Mutating an antibody Fv against a cadherin domain-containing protein

The target is a cadherin domain-containing protein from Brevefilum fermentans: MIRGMGTCKGGDVPWLSENPKSGTIPPGGEVAIAVTFDSTGLGIGDYFAIIRVSSPPAPAIDVPVTLHVINEAPVAEDQAVTTPFNTPIAISLVATDPDGDVLAYSIVGGPGHGVLEYGMGELPALTYIPNPTWSGVDSFTFKANDGLIDSNIATVTITVGAKPLNKIFLPLIRR

The starting Fv, with its heavy (HC) and light (LC) chains each numbered sequentially: VH: EVQLVESGGNLVQPGGSLRLSCEVSGFPVSRFAMSWVRQAPGQGLEWLSIIFSQGQTSYAESVKDRFTISRPDSKNTLYLQMNSLRAEDTGTYFCARLDASLGLGMDVWGQGTTVTVSS VL: DIQMTQSPSSLSASVGDRVTITCQASQDISKNLNWYQQKPGKAPKLLIYGADKLHTGVSSKFSGSGSGTHFTLTISSLQPEDIATYYCQQFLGGLVSFGGGTKVEIK

Predicted structure:
Amino acid sequence: MIRGMGTCKGGDVPWLSENPKSGTIPPGGEVAIAVTFDSTGLGIGDYFAIIRVSSPPAPAIDVPVTLHVINEAPVAEDQAVTTPFNTPIAISLVATDPDGDVLAYSIVGGPGHGVLEYGMGELPALTYIPNPTWSGVDSFTFKANDGLIDSNIATVTITVGAKPLNKIFLPLIRR
Amino acid sequence: EVQLVESGGNLVQPGGSLRLSCEVSGFPVSRFAMSWVRQAPGQGLEWLSIIFSQGQTSYAESVKDRFTISRPDSKNTLYLQMNSLRAEDTGTYFCARLDASLGLGMDVWGQGTTVTVSS
Amino acid sequence: DIQMTQSPSSLSASVGDRVTITCQASQDISKNLNWYQQKPGKAPKLLIYGADKLHTGVSSKFSGSGSGTHFTLTISSLQPEDIATYYCQQFLGGLVSFGGGTKVEIK
Repeated sequence: MIRGMGTCKGGDVPWLSENPKSGTIPPGGEVAIAVTFDSTGLGIGDYFAIIRVSSPPAPAIDVPVTLHVINEAPVAEDQAVTTPFNTPIAISLVATDPDGDVLAYSIVGGPGHGVLEYGMGELPALTYIPNPTWSGVDSFTFKANDGLIDSNIATVTITVGAKPLNKIFLPLIRR
Repeated sequence: EVQLVESGGNLVQPGGSLRLSCEVSGFPVSRFAMSWVRQAPGQGLEWLSIIFSQGQTSYAESVKDRFTISRPDSKNTLYLQMNSLRAEDTGTYFCARLDASLGLGMDVWGQGTTVTVSS
Repeated sequence: DIQMTQSPSSLSASVGDRVTITCQASQDISKNLNWYQQKPGKAPKLLIYGADKLHTGVSSKFSGSGSGTHFTLTISSLQPEDIATYYCQQFLGGLVSFGGGTKVEIK
């Protein structure tokens, strides 16, 4: 008979399970026990329990286990977008968190040939506005934070299309 | 209760200076692009200047080098410093908020303040 | 550098008429065009953004269309409260331009 025993008040712990919980081992045989750890709902830290293996009249064997709950960094993704000449484009920044945490985004390096427009708390949504004469490749960088650690720095590349050649209106009189 | 209130419009002689204020309520002034637009009596709207949420500025050619847009963070107020005023600067001056989610449309306007440049 | 040309500069129409106002851009601006209504003595009011999207709280009698260089604002049934000057506005490359305006009156 096998039971997981934790540091809780005289009972099994919810973050630890074992399978099989009981069985018979033939003489000279062995049985593998799958131990599953579930950190759902636990804060960062170390959690302790004991798996008791008993087969009376033999003495029970206590196997100590430790669950280390750690926070993994989020991952920010490189992105590429295209917009026509002089044309603003809405961009949604993309990052993922292995732990499922809510992410806060920030711009690390701004674009060289445009303006980023966004309000407080509106990231990951923003608008890129190219400078009036620019065409070509521009870029900016961003990161995400899960409340504890930063992601990698990711690059957003913006390709701004060439100026249209066949429609030019020039004011000839300035007054 | 989003509101923009302009003030500081006055009668000024040609060559003079004037500073317009736009008091902002209901949102932080630094969180949106903000603009000044003027309207001469009986005439259309003329865009003058924009300051983007991140601090970059742009100006109409007609006021470049004479007007300066600013928004000191501590006052939740947009300013337009106007120097070397000319008769053609006469008009009503509006401040407006631009919203990127509305095609950079000016979704909130003040009531305007009147500037008269005359000898 | 983007010039916005509105036409007509003024118009008179009867109550109930369908009214169409045009705006021409000097270069392709895609759908980056907004429409405003300004009643006498008042600040402008945003009607349409992104060429064809109705701003919150604006009557569905107003509609916009167009892309590229040619845009229209339509008032489906003109009423006395629609007497105003209407402006188009573009935003490209960190620069703003307004059209010259169209004054709409009732016959």

All structures here are computed rather than measured, so every effect on binding is a prediction.

1. The first variant has valine in place of HC Leu104, which packs against target Ile129, and phenylalanine in place of LC Gly93, which shares a backbone hydrogen bond with target Asn86. Computed binding drops sharply from that of the starting parent sequence, which is kept. No reliable pose emerges, and either mutation could be responsible.

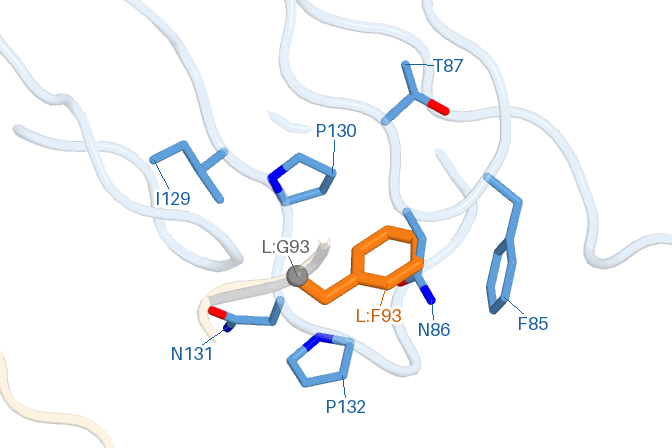
Phenylalanine in place of LC Gly93, overlaid on the parent pose near target Asn86 and Pro132, with the old side chain gray, the new orange and the target blue. Here and below, any dashes link polar atoms that lie close in one sampled model; the text goes by what most predictions agree on, which may be fewer bonds.

2. Valine in place of HC Leu104 is now paired with glycine in place of HC Arg31, a CDR-H1 residue resting on target Gly119. Predicted affinity is lower, and the pair is dropped. The complex cannot be modelled with confidence. Both mutations shrink contacting side chains, so lost packing is a plausible cause.

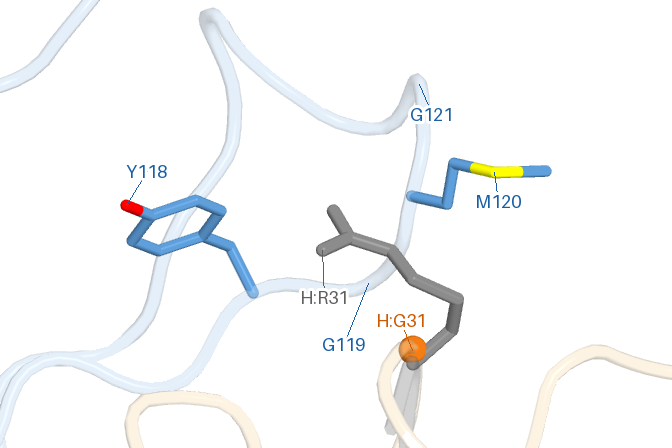
Glycine in place of HC Arg31, with target Tyr118 through Gly121.

3. Methionine goes in place of LC Gly94, in CDR-L3, where glycine only grazes target Ile129. Computed binding is essentially unchanged, so the parent sequence stays. Methionine reaches target Val115 and Asn131, while HC Arg31 leaves target Gly119, and these changes may offset each other.

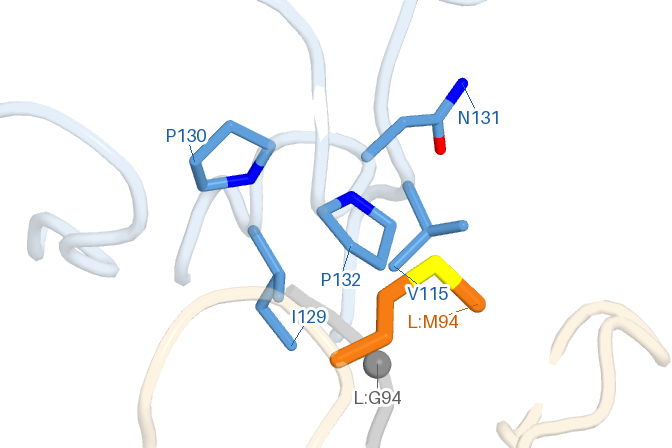
Methionine in place of LC Gly94, with target Val115, Ile129 and Asn131.

4. This variant has tyrosine in place of HC Leu104, the CDR-H3 residue lying against target Ile129. The result is a large predicted loss, and leucine stays. With no dependable pose, the cause is uncertain, but tyrosine's hydroxyl may be hard to accommodate beside this nonpolar strand residue.

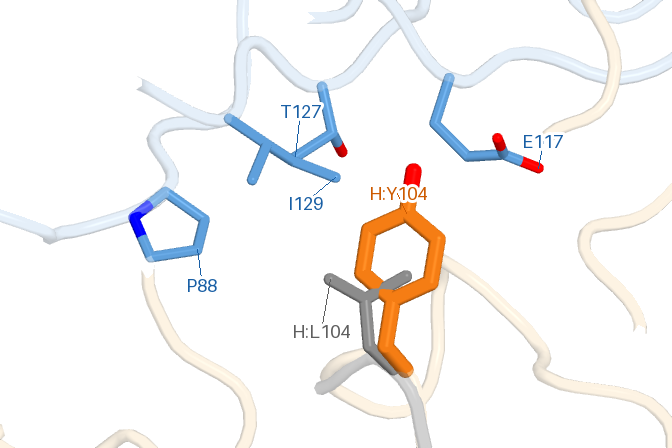
Tyrosine in place of HC Leu104, overlaid on the parent pose with target Pro88, Glu117, Thr127 and Ile129.

5. Leucine goes in place of LC Asp28, which brushes target Pro164, and tyrosine in place of LC Gly93, the backbone partner of target Asn86. Predicted affinity holds level, and neither is adopted. Leucine finds no steady contact, while tyrosine packs against target Asn86, Asn131 and Pro132 without the backbone bond. CDR-H1 trades contacts along target Gly119 to Gly121, and hydrogen bonds from HC Ala33 to target Glu117 and HC Ser53 to target Tyr118 disappear. New contacts perhaps just repay the lost ones.

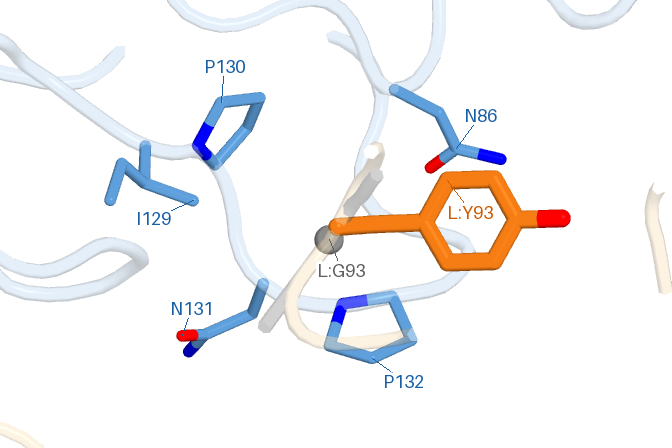
Tyrosine in place of LC Gly93, with target Asn86, Asn131 and Pro132.

6. Next comes tyrosine in place of HC Ser53. This CDR-H2 serine hydrogen-bonds to target Glu117 through both backbone and side chain, and also to the backbone of target Tyr118. The modelled interface deteriorates severely, and the variant is discarded. Its pose is unreliable, but a long ring probably cannot hold a hydroxyl where serine does.

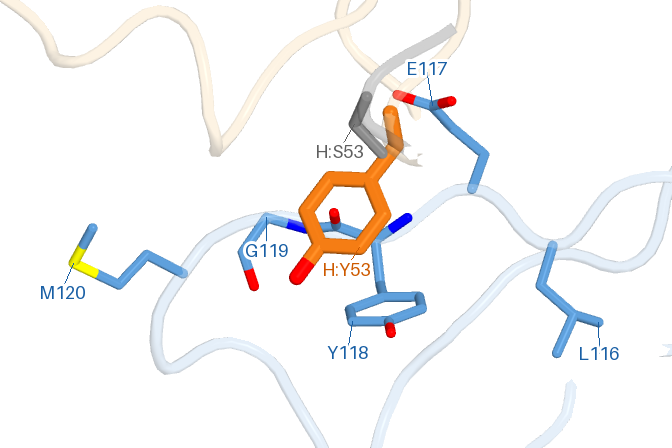
Tyrosine in place of HC Ser53, overlaid on the parent pose with target Leu116 through Met120.

7. Isoleucine is tried in place of LC Phe91, whose ring lies against target Pro88 and Ile129. Computed binding goes down, so phenylalanine remains. Isoleucine hardly reaches Pro88 and loses Ile129, suggesting that it is too short to span them. LC Asn32 and Leu92 gain contacts with target Pro88 and Thr87 respectively, but HC Arg31 leaves target Gly119 and HC Gln54 loses a hydrogen bond to target Tyr118.

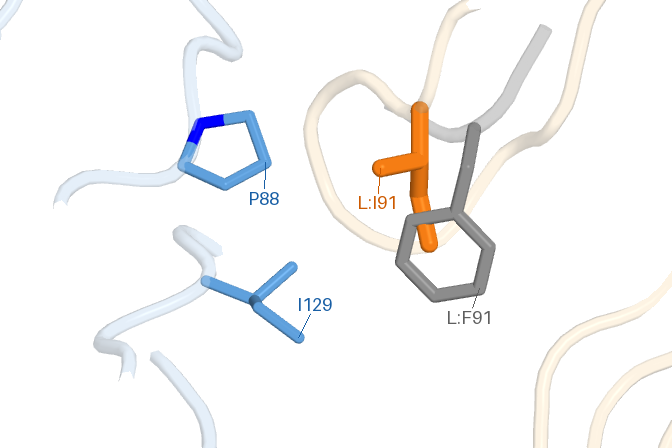
Isoleucine in place of LC Phe91, with target Pro88 and Ile129.

8. Here lysine stands in place of HC Ser53, the hydrogen-bonding partner of target Glu117 and Tyr118. Predicted affinity is far lower, and the parent sequence is retained. No convincing pose forms. A positive charge might seem suited to glutamate, but lysine probably overshoots a site that needs a short hydrogen bond donor.

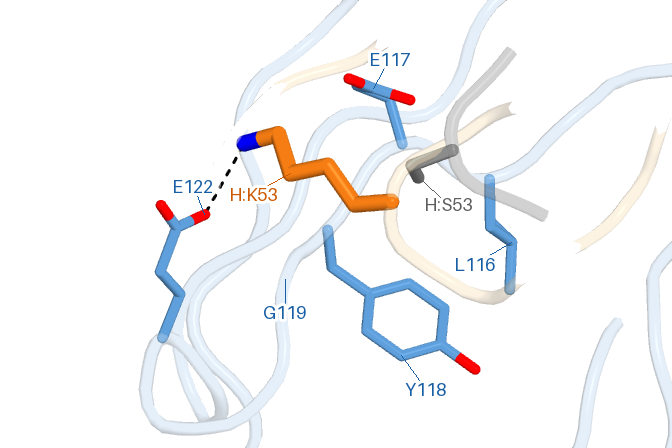
Lysine in place of HC Ser53, with target Glu117, Tyr118 and Glu122.

9. This variant combines valine in place of HC Ala100, which lightly touches target Glu117 and Thr127, with leucine in place of LC Gly93, the backbone partner of target Asn86. A predicted loss follows, and both are set aside. Valine packs more fully on Glu117 and Thr127, and leucine meets target Val115 and Ile129 through Pro132, but the Asn86 bond is gone. That bond also vanishes in variant 5 with no net cost, so the contacts leave this loss unexplained.

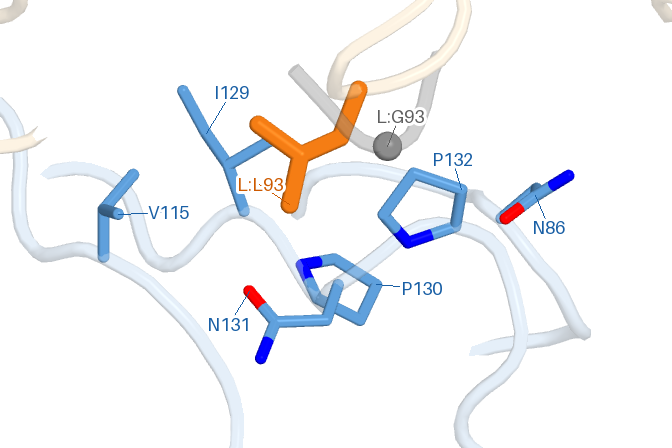
Leucine in place of LC Gly93, with target Asn86, Val115 and Ile129 through Pro132.

10. Threonine in place of HC Ser53 retains the hydroxyl that serine offers to target Glu117 and Tyr118. The modelled interface deteriorates, though less than with tyrosine or lysine, and serine stays. Again the pose is uncertain. Even an added methyl group seems to disturb the local geometry.

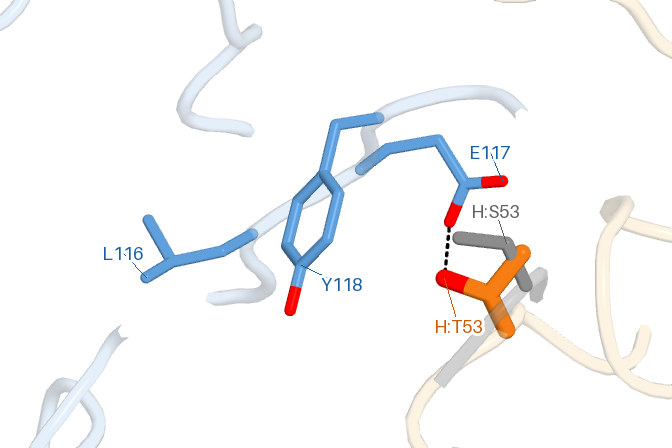
Threonine in place of HC Ser53, with target Leu116, Glu117 and Tyr118.

11. Arginine goes in place of HC Phe32, a CDR-H1 residue in only glancing contact with target Glu117. Computed binding goes up, and this variant becomes the parent sequence. Arginine forms a salt bridge with Glu122 in a target loop. Its length and charge likely suit this acidic region better than a nonpolar ring.

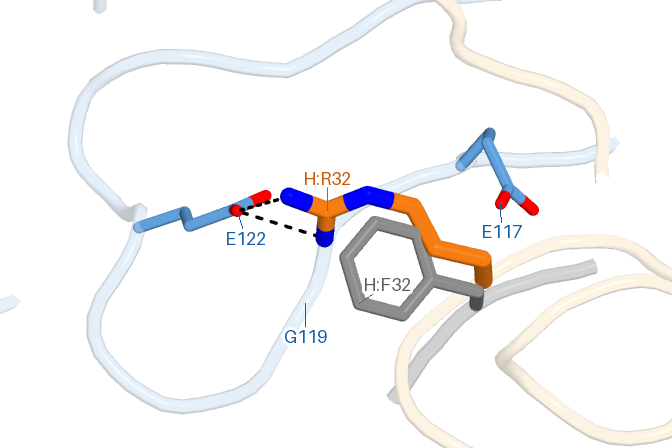
Arginine in place of HC Phe32, with target Glu117, Gly119 and Glu122.

12. Lysine in place of HC Ser53 is tested on the new parent sequence, where serine still bonds to target Glu117 and Tyr118. The predicted loss is again large, and the mutation is rejected. The pose remains unresolved, so the nearby salt bridge apparently cannot compensate for losing serine.

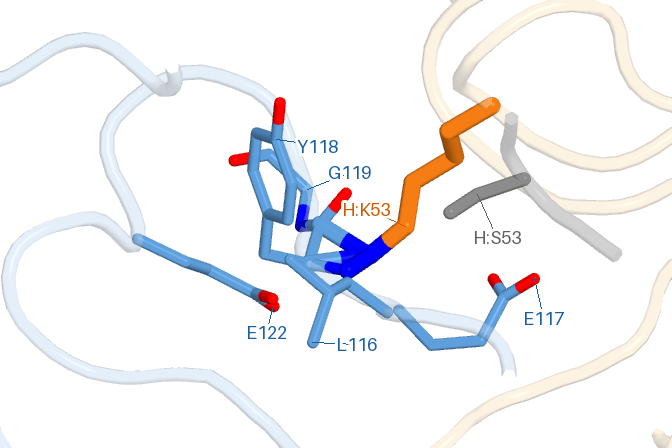
Lysine in place of HC Ser53, with target Leu116 through Gly119 and Glu122.

13. The next mutation is lysine in place of HC Ala33, whose backbone hydrogen-bonds to target Glu117. Computed binding falls steeply, so alanine is kept. No trustworthy pose is found. A backbone bond requires close approach, which a long side chain may obstruct despite its complementary charge.

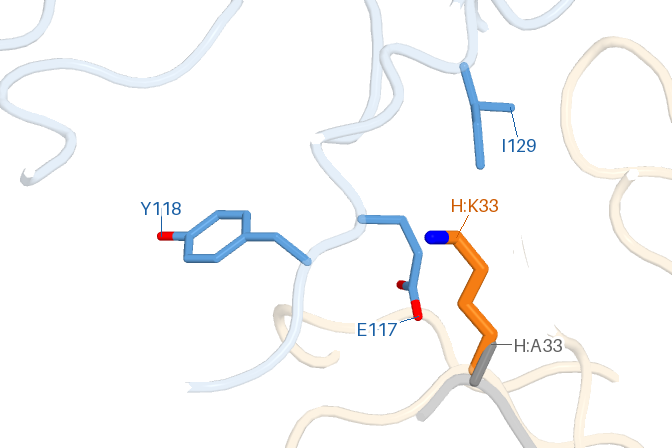
Lysine in place of HC Ala33, overlaid on the parent pose with target Glu117, Tyr118 and Ile129.

14. Leucine in place of HC Arg32, the salt bridge partner of target Glu122, comes with tyrosine in place of LC Phe91, which covers target Pro88 and Ile129. Predicted affinity is lower, and the parent sequence stands. Tyrosine preserves the ring's contacts, whereas leucine merely skims target Glu117. HC Ala100 settles against Glu117, and HC Leu104 loses a contact it has with Pro88 in this parent. The missing salt bridge is the likeliest cause, although neither mutation is tested alone.

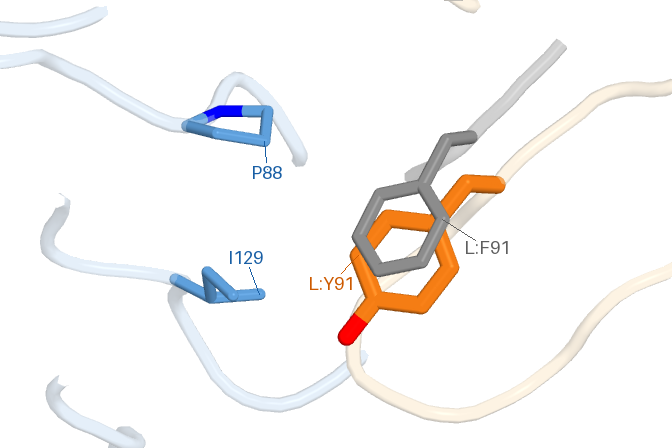
Tyrosine in place of LC Phe91, with target Pro88 and Ile129.

15. Methionine in place of LC Gly94, which scarcely touches target Ile129, is now tried with HC Arg32 present. The modelled interface improves, and the mutation joins the parent sequence. Methionine spreads over target Gly114, Val115, Ile129, Asn131 and Pro132, while LC Asp28 loses contact with target Pro164. The flexible side chain appears to cover this largely nonpolar patch more fully than in variant 3, a reminder that a mutation's effect can depend on its background.

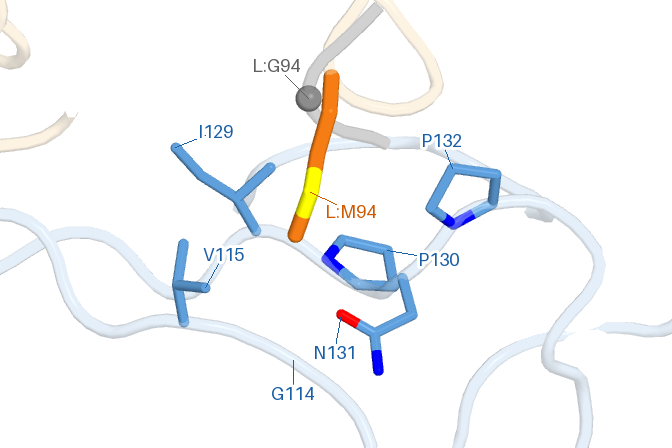
Methionine in place of LC Gly94, with target Gly114, Val115 and Ile129 through Pro132.

16. This variant has phenylalanine in place of HC Leu104, which packs against target Pro88 and Ile129, and isoleucine in place of LC Ser30, which has no steady contact. The pair brings a predicted gain, and both are carried forward. Phenylalanine keeps leucine's contacts and adds target Glu117 and Thr127, while isoleucine reaches from CDR-L1 to target Pro84. Either may contribute through added packing. The contrast with variant 4 hints that tyrosine's hydroxyl is the obstacle there, though the backgrounds differ.

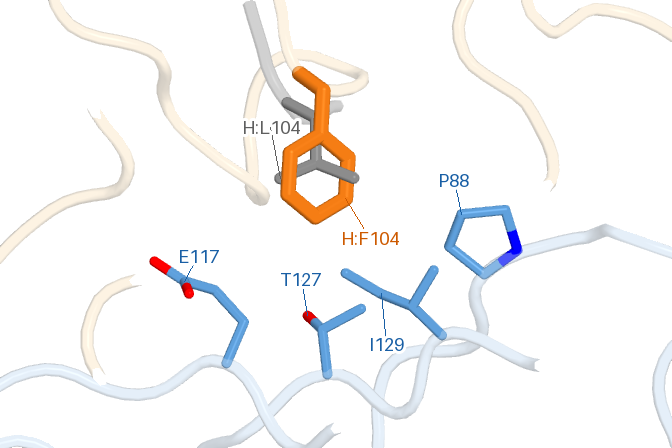
Phenylalanine in place of HC Leu104, with target Pro88, Glu117, Thr127 and Ile129.

17. Proline goes in place of HC Ala100, which grazes target Glu117 and Thr127, and threonine in place of HC Ser101, which makes no lasting contact. Computed binding stays about the same, and neither is kept. Both new residues remain as peripheral as the old, which probably explains the result. HC Arg31 gains a salt bridge with target Glu122, without evident benefit.

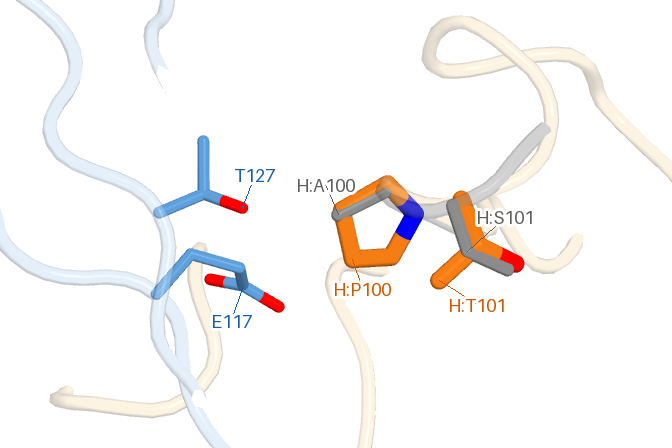
Proline in place of HC Ala100 and threonine in place of HC Ser101, with target Glu117 and Thr127.

The best design is variant 16, carrying HC Arg32 and Phe104 with LC Ile30 and Met94. Its interface is confidently modelled, and its predicted affinity is far higher than at the start.

Its sequence is: VH: EVQLVESGGNLVQPGGSLRLSCEVSGFPVSRRAMSWVRQAPGQGLEWLSIIFSQGQTSYAESVKDRFTISRPDSKNTLYLQMNSLRAEDTGTYFCARLDASLGFGMDVWGQGTTVTVSS VL: DIQMTQSPSSLSASVGDRVTITCQASQDIIKNLNWYQQKPGKAPKLLIYGADKLHTGVSSKFSGSGSGTHFTLTISSLQPEDIATYYCQQFLGMLVSFGGGTKVEIK

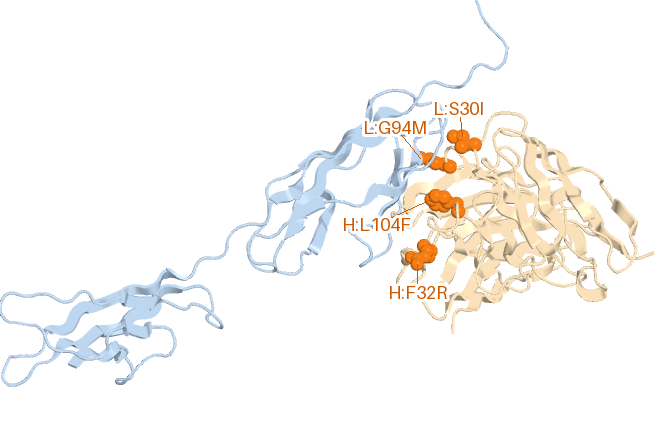
The whole final complex, with the target pale blue, the binder pale orange and side chains that differ from the start as orange spheres.

The predictions favor a close polar fit around target Glu117 and Tyr118, with small residues at HC Ala33 and Ser53 and further hydrogen bonds from HC Gln54. Positive charge is favored at HC position 32, within reach of target Glu122.

The neighboring surface calls for nonpolar coverage. HC Phe104 and LC Phe91 lie against target Pro88 and Ile129, HC Phe52 adds to the packing on Ile129, and LC Met94 extends over target Gly114, Val115 and Asn131. At the edge, LC Ile30 meets target Pro84, though its benefit is not separated from that of HC Phe104. LC Gly93 keeps its backbone bond to target Asn86, and no variant replacing it shows a predicted gain.

The models argue against enlarging HC Ser53, even to threonine, and against lysine at HC position 33, tyrosine at HC position 104 or isoleucine at LC position 91. Both variants with valine at HC position 104 also show predicted losses, though each carries a second mutation.